# Substitutions at the interface between a nanobody and a SelB winged-helix domain

The nanobody covers a largely helical surface of the elongation factor SelB fourth winged-helix domain-containing protein from an Acidobacteriota bacterium. The patch takes in several helices, a short loop and part of a strand, and combines a hydrophobic area with an acidic edge. All structures and binding outcomes here are computed predictions, not measurements.

Target sequence: MPAAAADRMLKLLQRQKVLVRVDVLLFHDEALKRLKAEVAALKTSAGAGARIDVATFKERFGVTRKFAIPLLEYLDRERVTRRMGESRVVL

Starting nanobody sequence: DVQLVESGGGLVQAGGSLRVSCAASGRTSSIKSMGWFRQAPGKEREFVAAIMLLFGNTYYADSVKGRFTISRDSAKNTVYLQMNSLKPEDTAVYYCAATVRKSASRIGRLGFYDYWGQGTQVTVSS

This is the structural model for those sequences.
Amino acid sequence: MPAAAADRMLKLLQRQKVLVRVDVLLFHDEALKRLKAEVAALKTSAGAGARIDVATFKERFGVTRKFAIPLLEYLDRERVTRRMGESRVVL
Amino acid sequence: DVQLVESGGGLVQAGGSLRVSCAASGRTSSIKSMGWFRQAPGKEREFVAAIMLLFGNTYYADSVKGRFTISRDSAKNTVYLQMNSLKPEDTAVYYCAATVRKSASRIGRLGFYDYWGQGTQVTVSS
């Protein structure tokens, strides 16, 4: 997609206030809300000590590492997870 | 529980287009992915397309890539399969399927899906 067309599309979607910037990426607000809920629910469904690492995140949500890392860092900032070495604990 | 109802099947000429729909009802908030499978007479049911509902990631069988598009209307818990450039070999009963599990690697497997519709017939004539 040409850079000018992509820029116009991004501005339009942001004006609708349905997109949220995570690092250099844009995500639907509702998708991020649901992501937080689904990761938080791992604690109730998987039991004590629920964890999620990059590989598991990619497999569960069907995203590449390029998207998984910023989303996991977002979850850390939102206090849904906390980084513990190579994995994250669900708070 | 979850019920799936397909619609939009019919007779279409080769080279034509058709859109089939699948409406989900019941406890639809538990559904994580939805997909389409098809079964031609005398053949095994085969994967066609799927969508993971959270981010809208789509997956396609090689035989339909570039011709078929899966999409969804999250407000209505409905998924669509737009079928373009149809061929006689696309003739089959098309089944909607849904799962409460999350896995990118299993998205094309029959056993991954917990709920199934009754199917809609698509017939492509020459």

Numbering is sequential along each chain, rather than by an antibody scheme. In the binder's CDR2, M52, L54 and F55 cover an area formed by target F27, A31, R34, L35, F61, G62, V63 and L71, while N57 hydrogen-bonds to the backbone of target G62. Binder K32, in CDR1, and K102, in CDR3, form salt bridges with target E38, and CDR3 residues S103, A104 and S105 hydrogen-bond to target E59. All substitutions are in the binder, and each trial is built on and compared with the running best, initially the starting design.

## Trial 1: Y59S/S103G

Y59S/S103G is predicted to strengthen binding, and becomes the running best. Binder Y59 only grazes target G62, and serine there makes no lasting contact. G103 gives up serine's hydrogen bond to target E59, but neighbouring A104 gains a backbone hydrogen bond and close contact with that glutamate. Glycine's flexibility may let CDR3 settle closer, although neither substitution is tested alone.

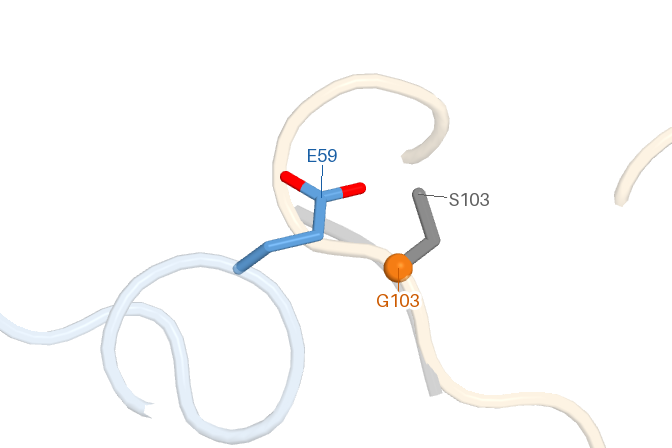
S103G beside target E59, with the old side chain gray, the new one orange and target residues blue. In every panel, a dashed line is a polar contact in that particular model; the text follows the consensus of the predictions, so the two can differ.

## Trial 2: L54E/F55V/N57S

The L54E/F55V/N57S variant is predicted to bind far worse and is dropped. In the running best, L54 and F55 cover target A31, L35 and their neighbours, and N57 bonds to the backbone of target F61 and G62. The variant cannot be placed reliably. Putting a charge on this oily surface while shrinking the aromatic side chain plausibly undermines the hydrophobic core.

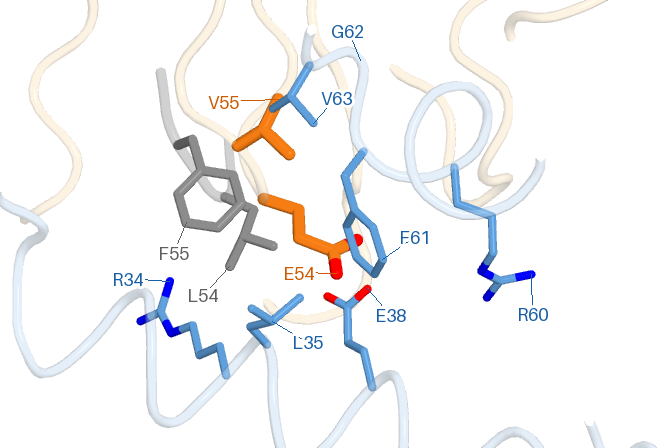
F55V and L54E laid onto the earlier design's pose, near target R34, L35, F61 and V63.

## Trial 3: R101T/K102L

If R101T/K102L is introduced, predicted binding is impaired, so the running best stands. Neither residue at binder position 101 holds a contact. L102 still lies against target R60 and F61 but cannot form lysine's salt bridge with E38, and binder A104 loses its recently gained contacts with target E59. Either loss, or an indirect effect of R101T, could contribute.

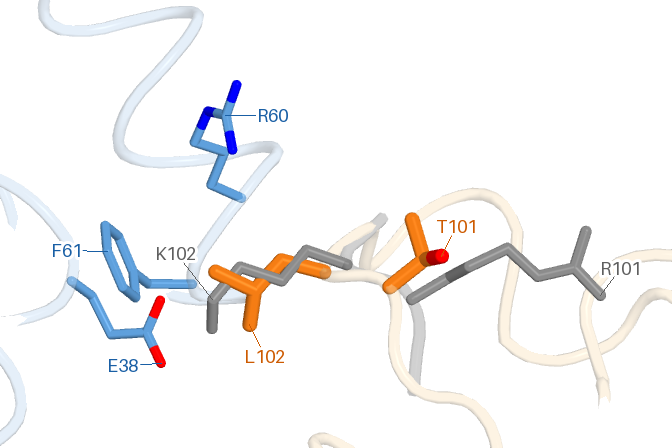
K102L and R101T with target E38, R60 and F61.

## Trial 4: K102Y/G103S/A104G

With K102Y/G103S/A104G, the binder is expected to hold the target about as well as the running best, which is retained. Y102 replaces the salt bridge with packing against target E38. S103 hydrogen-bonds to target E59 and the R60 backbone, while G104 keeps only its backbone-to-backbone bond with E59. Binder S105 gains contact with E59, and M52 loses target G62. These gains and losses appear to cancel.

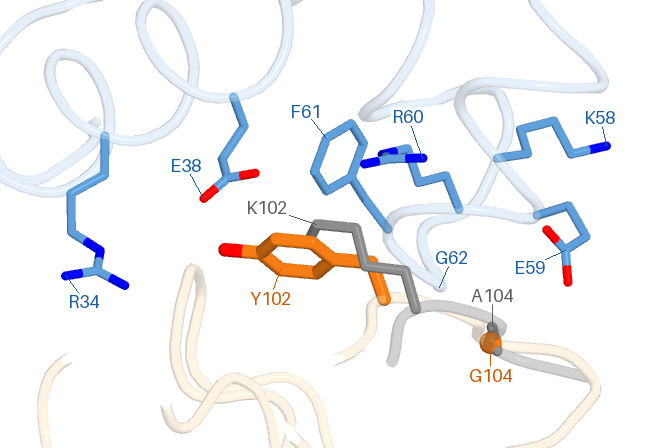
K102Y and A104G with target E38, E59, R60 and F61.

## Trial 5: K102L/G103S/A104K

Swapping in K102L/G103S/A104K gives a stronger predicted binder and a new running best. L102 forfeits the salt bridge but rests against target E38, R60 and F61. S103 restores the hydrogen bond to target E59. K104 keeps the backbone-to-backbone bond with E59, trading alanine's other contacts there for target G62. Since K102L also appears in trial 3, its effect seems to depend on the accompanying substitutions, and the salt bridge looks dispensable in this setting.

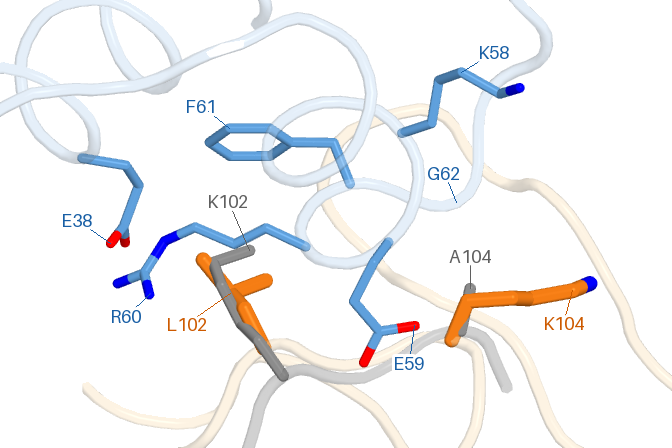
K102L and A104K with target E38, E59, R60, F61 and G62.

## Trial 6: S59Y/L110P

S59Y/L110P produces essentially unaltered predicted binding and is not carried forward. Unlike serine, the restored binder Y59 hydrogen-bonds to the backbone of target G62. Position 110, in CDR3, makes no lasting contact as leucine or proline. The added bond brings no evident benefit, perhaps because it lies at the rim, where water competes, or because proline offsets it.

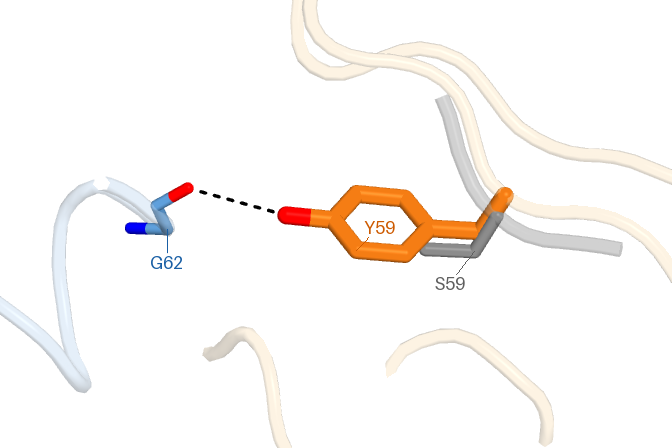
S59Y beside target G62.

## Trial 7: F55V/N57E

F55V/N57E greatly weakens predicted binding and is discarded. F55 had spanned target F27, A31, L35, V63 and L71, with N57 bonded to the adjacent target backbone, but the variant finds no dependable position. Valine is probably too short to fill the ring's place, and glutamate, unlike asparagine, has no side-chain donor for a backbone carbonyl.

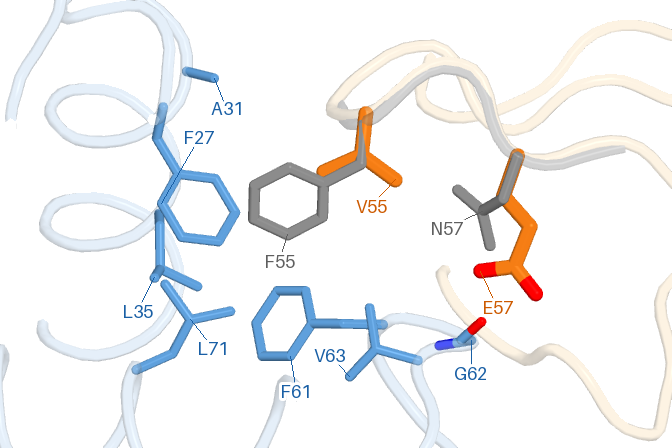
F55V and N57E laid onto the earlier design's pose, near target F27, L35, G62 and L71.

## Trial 8: M52S/F55W/K104R

The M52S/F55W/K104R variant is rejected, with far worse predicted binding. Its placement is too uncertain to assign contacts. Serine removes most of the side chain that covers target F61 and G62, and tryptophan may be too bulky for the space F55 occupies. K104R is chemically milder, since lysine's bond to target E59 uses the backbone, but the effects cannot be separated.

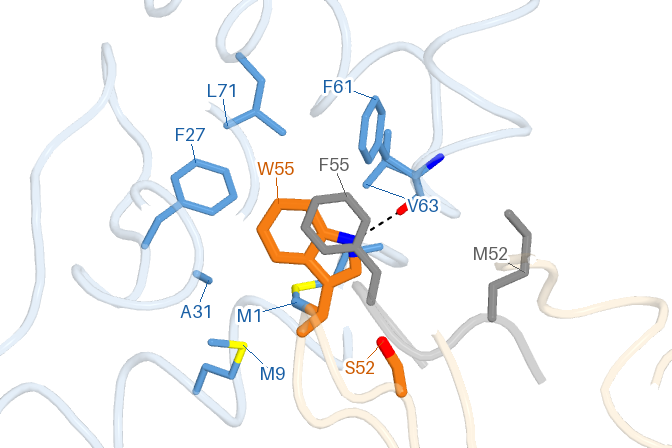
F55W and M52S with target F27, A31, F61, V63 and L71.

## Trial 9: I31T/L102I

Introducing I31T/L102I brings a large predicted impairment, and the running best is kept. Binder I31, in CDR1, brushes target R34, whereas threonine has no stable contact. I102 meets target E38, R60 and F61 just as leucine does. Elsewhere, binder M52 loses target G62 and S105 gains contact with target E59. These modest shifts do not explain so large a decline.

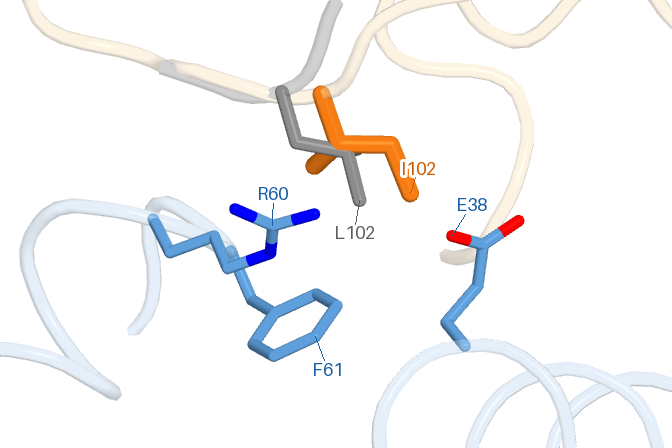
L102I with target E38, R60 and F61.

## Trial 10: M52E/S103D

With M52E/S103D, the nanobody is predicted to bind far more loosely, so neither substitution is kept. No reliable binding arrangement emerges. Glutamate puts a charge where methionine covers target F61, and aspartate replaces the serine that bonds to target E59. Burial of the first carboxylate and repulsion of the second are both plausible costs.

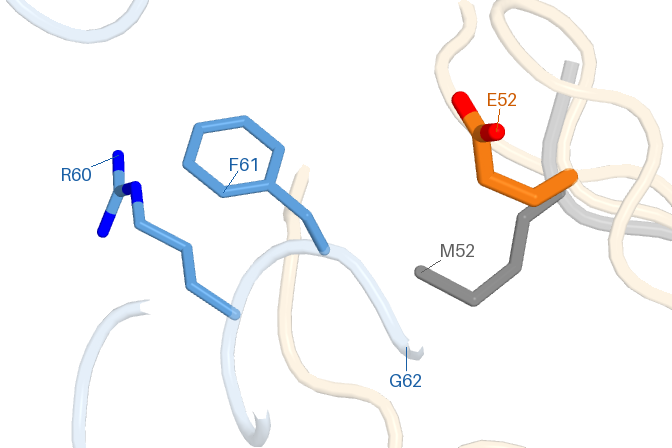
M52E laid onto the earlier design's pose, near target R60, F61 and G62.

## Trial 11: M52Q/L54W

Swap in M52Q/L54W and the result is a much weaker predicted binder, which is set aside. Both original side chains meet target F61, with L54 also lying along the helix bearing A31, R34 and L35. The variant's position is unresolved. Glutamine has roughly methionine's length but is polar, and tryptophan may crowd the helix.

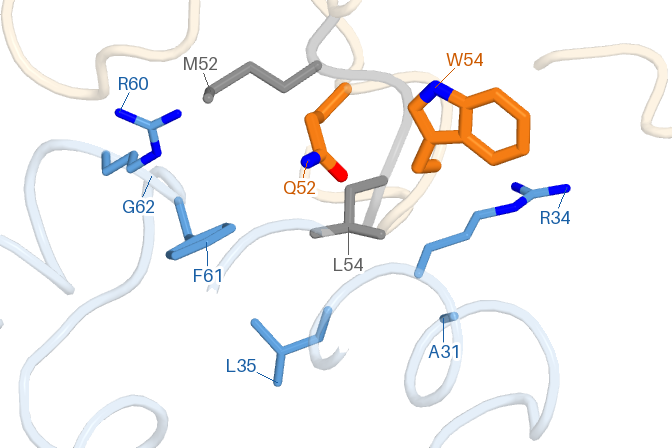
L54W and M52Q with target A31, R34, L35, F61 and G62.

## Trial 12: I31R/N57R/S103L

I31R/N57R/S103L produces weaker predicted binding, leaving the running best in place. Binder R31 loses the light touch on target R34. R57 contacts target G62 and bonds to its backbone, but no longer to that of F61. L103 lies against target E59 without serine's hydrogen bond. New contacts from binder F55 to target F61 and from K104 to E59 apparently fail to compensate for the lost polar pairings.

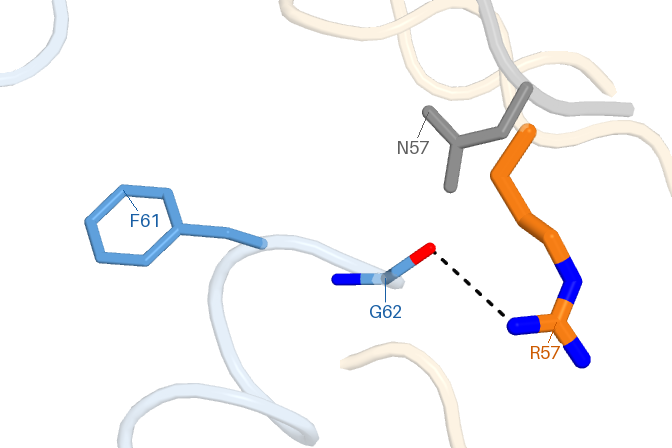
N57R with target F61 and G62.

## Trial 13: L102R/K104A

L102R/K104A is predicted to strengthen binding, and the variant becomes the running best. R102 forms a salt bridge with target E38 while still lying against R60 and F61. A104 keeps the backbone bond and nestles against target E59 instead of G62. Binder K32 loses its own salt bridge to E38, and F55 loses target V63. Arginine may suit this site by combining a long stem for packing with a charged tip, though K104A could share the credit.

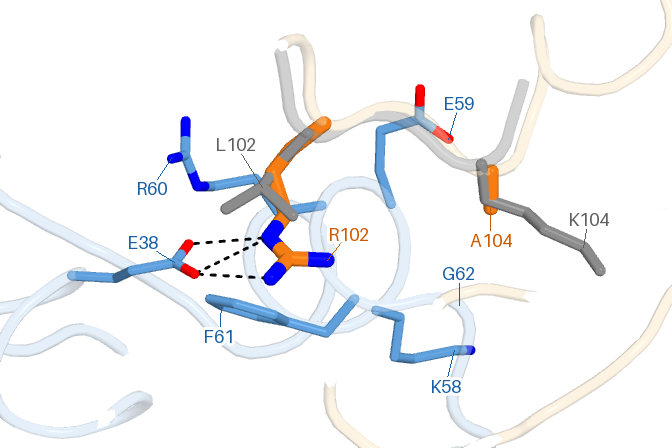
L102R and K104A with target E38, E59, R60, F61 and G62.

## Trial 14: M52V/L54V/S105T

The M52V/L54V/S105T variant is predicted to bind far worse and is dropped. It has no trustworthy modelled placement. Both valines remain hydrophobic but are shorter than the residues that cover target F61, suggesting that reach matters as well as oiliness. Threonine retains the hydroxyl that S105 offers target E59, but its added methyl could also interfere.

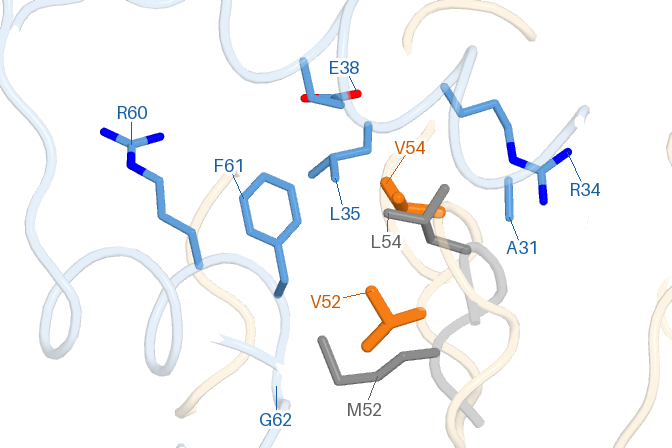
L54V and M52V with target A31, R34, L35, F61 and G62.

## Trial 15: L54I/S105A

If L54I/S105A is introduced, the predicted result is impairment, and the running best is unchanged. I54 retains target R34, L35 and F61 but loses A31. A105 keeps its backbone bond to target E59 and loses the side-chain bond. Binder S29 and A104 gain backbone hydrogen bonds to target R34 and E59, respectively, which seem not to make up for the altered shape and missing hydroxyl.

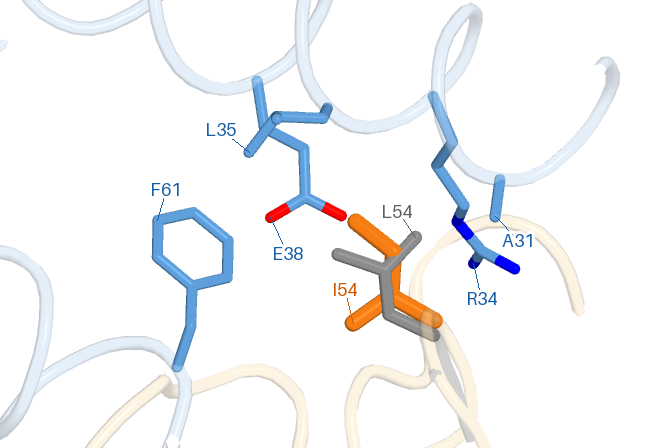
L54I with target A31, R34, L35 and F61.

## Trial 16: K32G/L54V/R102K

With K32G/L54V/R102K, the binder is expected to hold the target more loosely and is not adopted. G32 gives up lysine's contact with target E38. V54 loses target A31 but reaches E38, and the binder backbone at 53 and 54 bonds to target R34. Binder F55 gains target F61 and V63. K102 preserves the salt bridge, yet loses F61 and brings its charge near target R60. That repulsion and the lost packing may outweigh the gains.

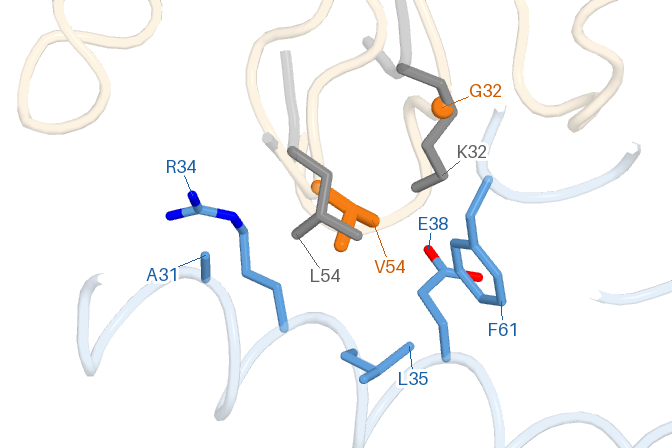
L54V and K32G with target A31, R34, L35, E38 and F61.

## Trial 17: K32R/F55H/S103L

Swapping in K32R/F55H/S103L gives a far weaker predicted binder, which is discarded. The complex cannot be modelled with confidence. Histidine puts a smaller, polar ring where F55 meets target F27, A31 and L71, and L103 lacks the hydroxyl for target E59. K32R preserves the charge beside target E38. Because S103L still allows a defined complex in trial 12, F55H is the likeliest cause, though it is not isolated.

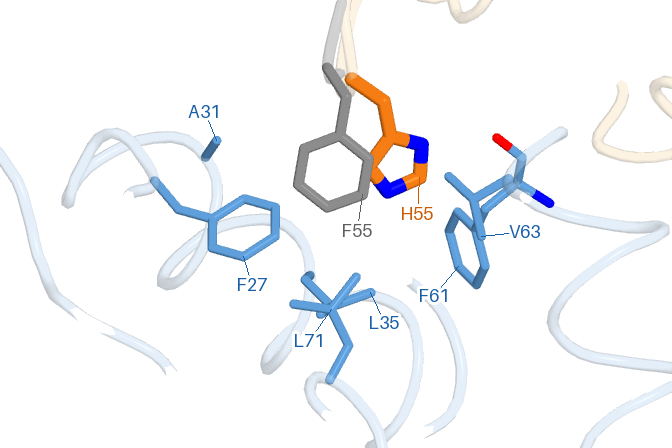
F55H laid onto the earlier design's pose, near target F27, A31, L35 and L71.

## The final design and the target's preferences

The best design overall comes from trial 13. It differs from the start only by Y59S and K102R, and is predicted to bind far better, with a moderately confident interface.

Final sequence: DVQLVESGGGLVQAGGSLRVSCAASGRTSSIKSMGWFRQAPGKEREFVAAIMLLFGNTSYADSVKGRFTISRDSAKNTVYLQMNSLKPEDTAVYYCAATVRRSASRIGRLGFYDYWGQGTQVTVSS

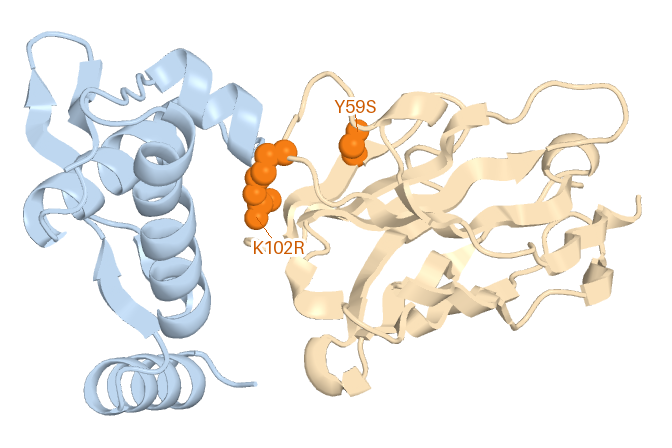
The final complex, with the target pale blue, the binder pale orange and side chains that differ from the start as orange spheres.

Although substitutions are always tested in groups, the predictions favor an intact hydrophobic core in CDR2: M52 over target F61 and G62, L54 along the helix bearing A31, R34 and L35, and F55 against F27, A31 and L71. Every variant altering binder position 52 or 55 loses a reliable placement, and every variant altering 54 fares worse. Beside this core, they favor keeping N57 to bond with the target backbone.

At the acidic edge, the predictions favor a long side chain at binder position 102 that covers target R60 and F61, preferably arginine, which also pairs with E38. Binder K32 sits against that same glutamate. Target E59 is well served by small residues at 103 to 105, with serine hydroxyls on either side of a backbone bond from 104, although glycine at 103 and lysine at 104 also occur in improved designs. Binder position 59 shows no clear preference. The changes to avoid are polar, shortened or oversized side chains in the core, and probably leucine or a negative charge at 103, facing target E59.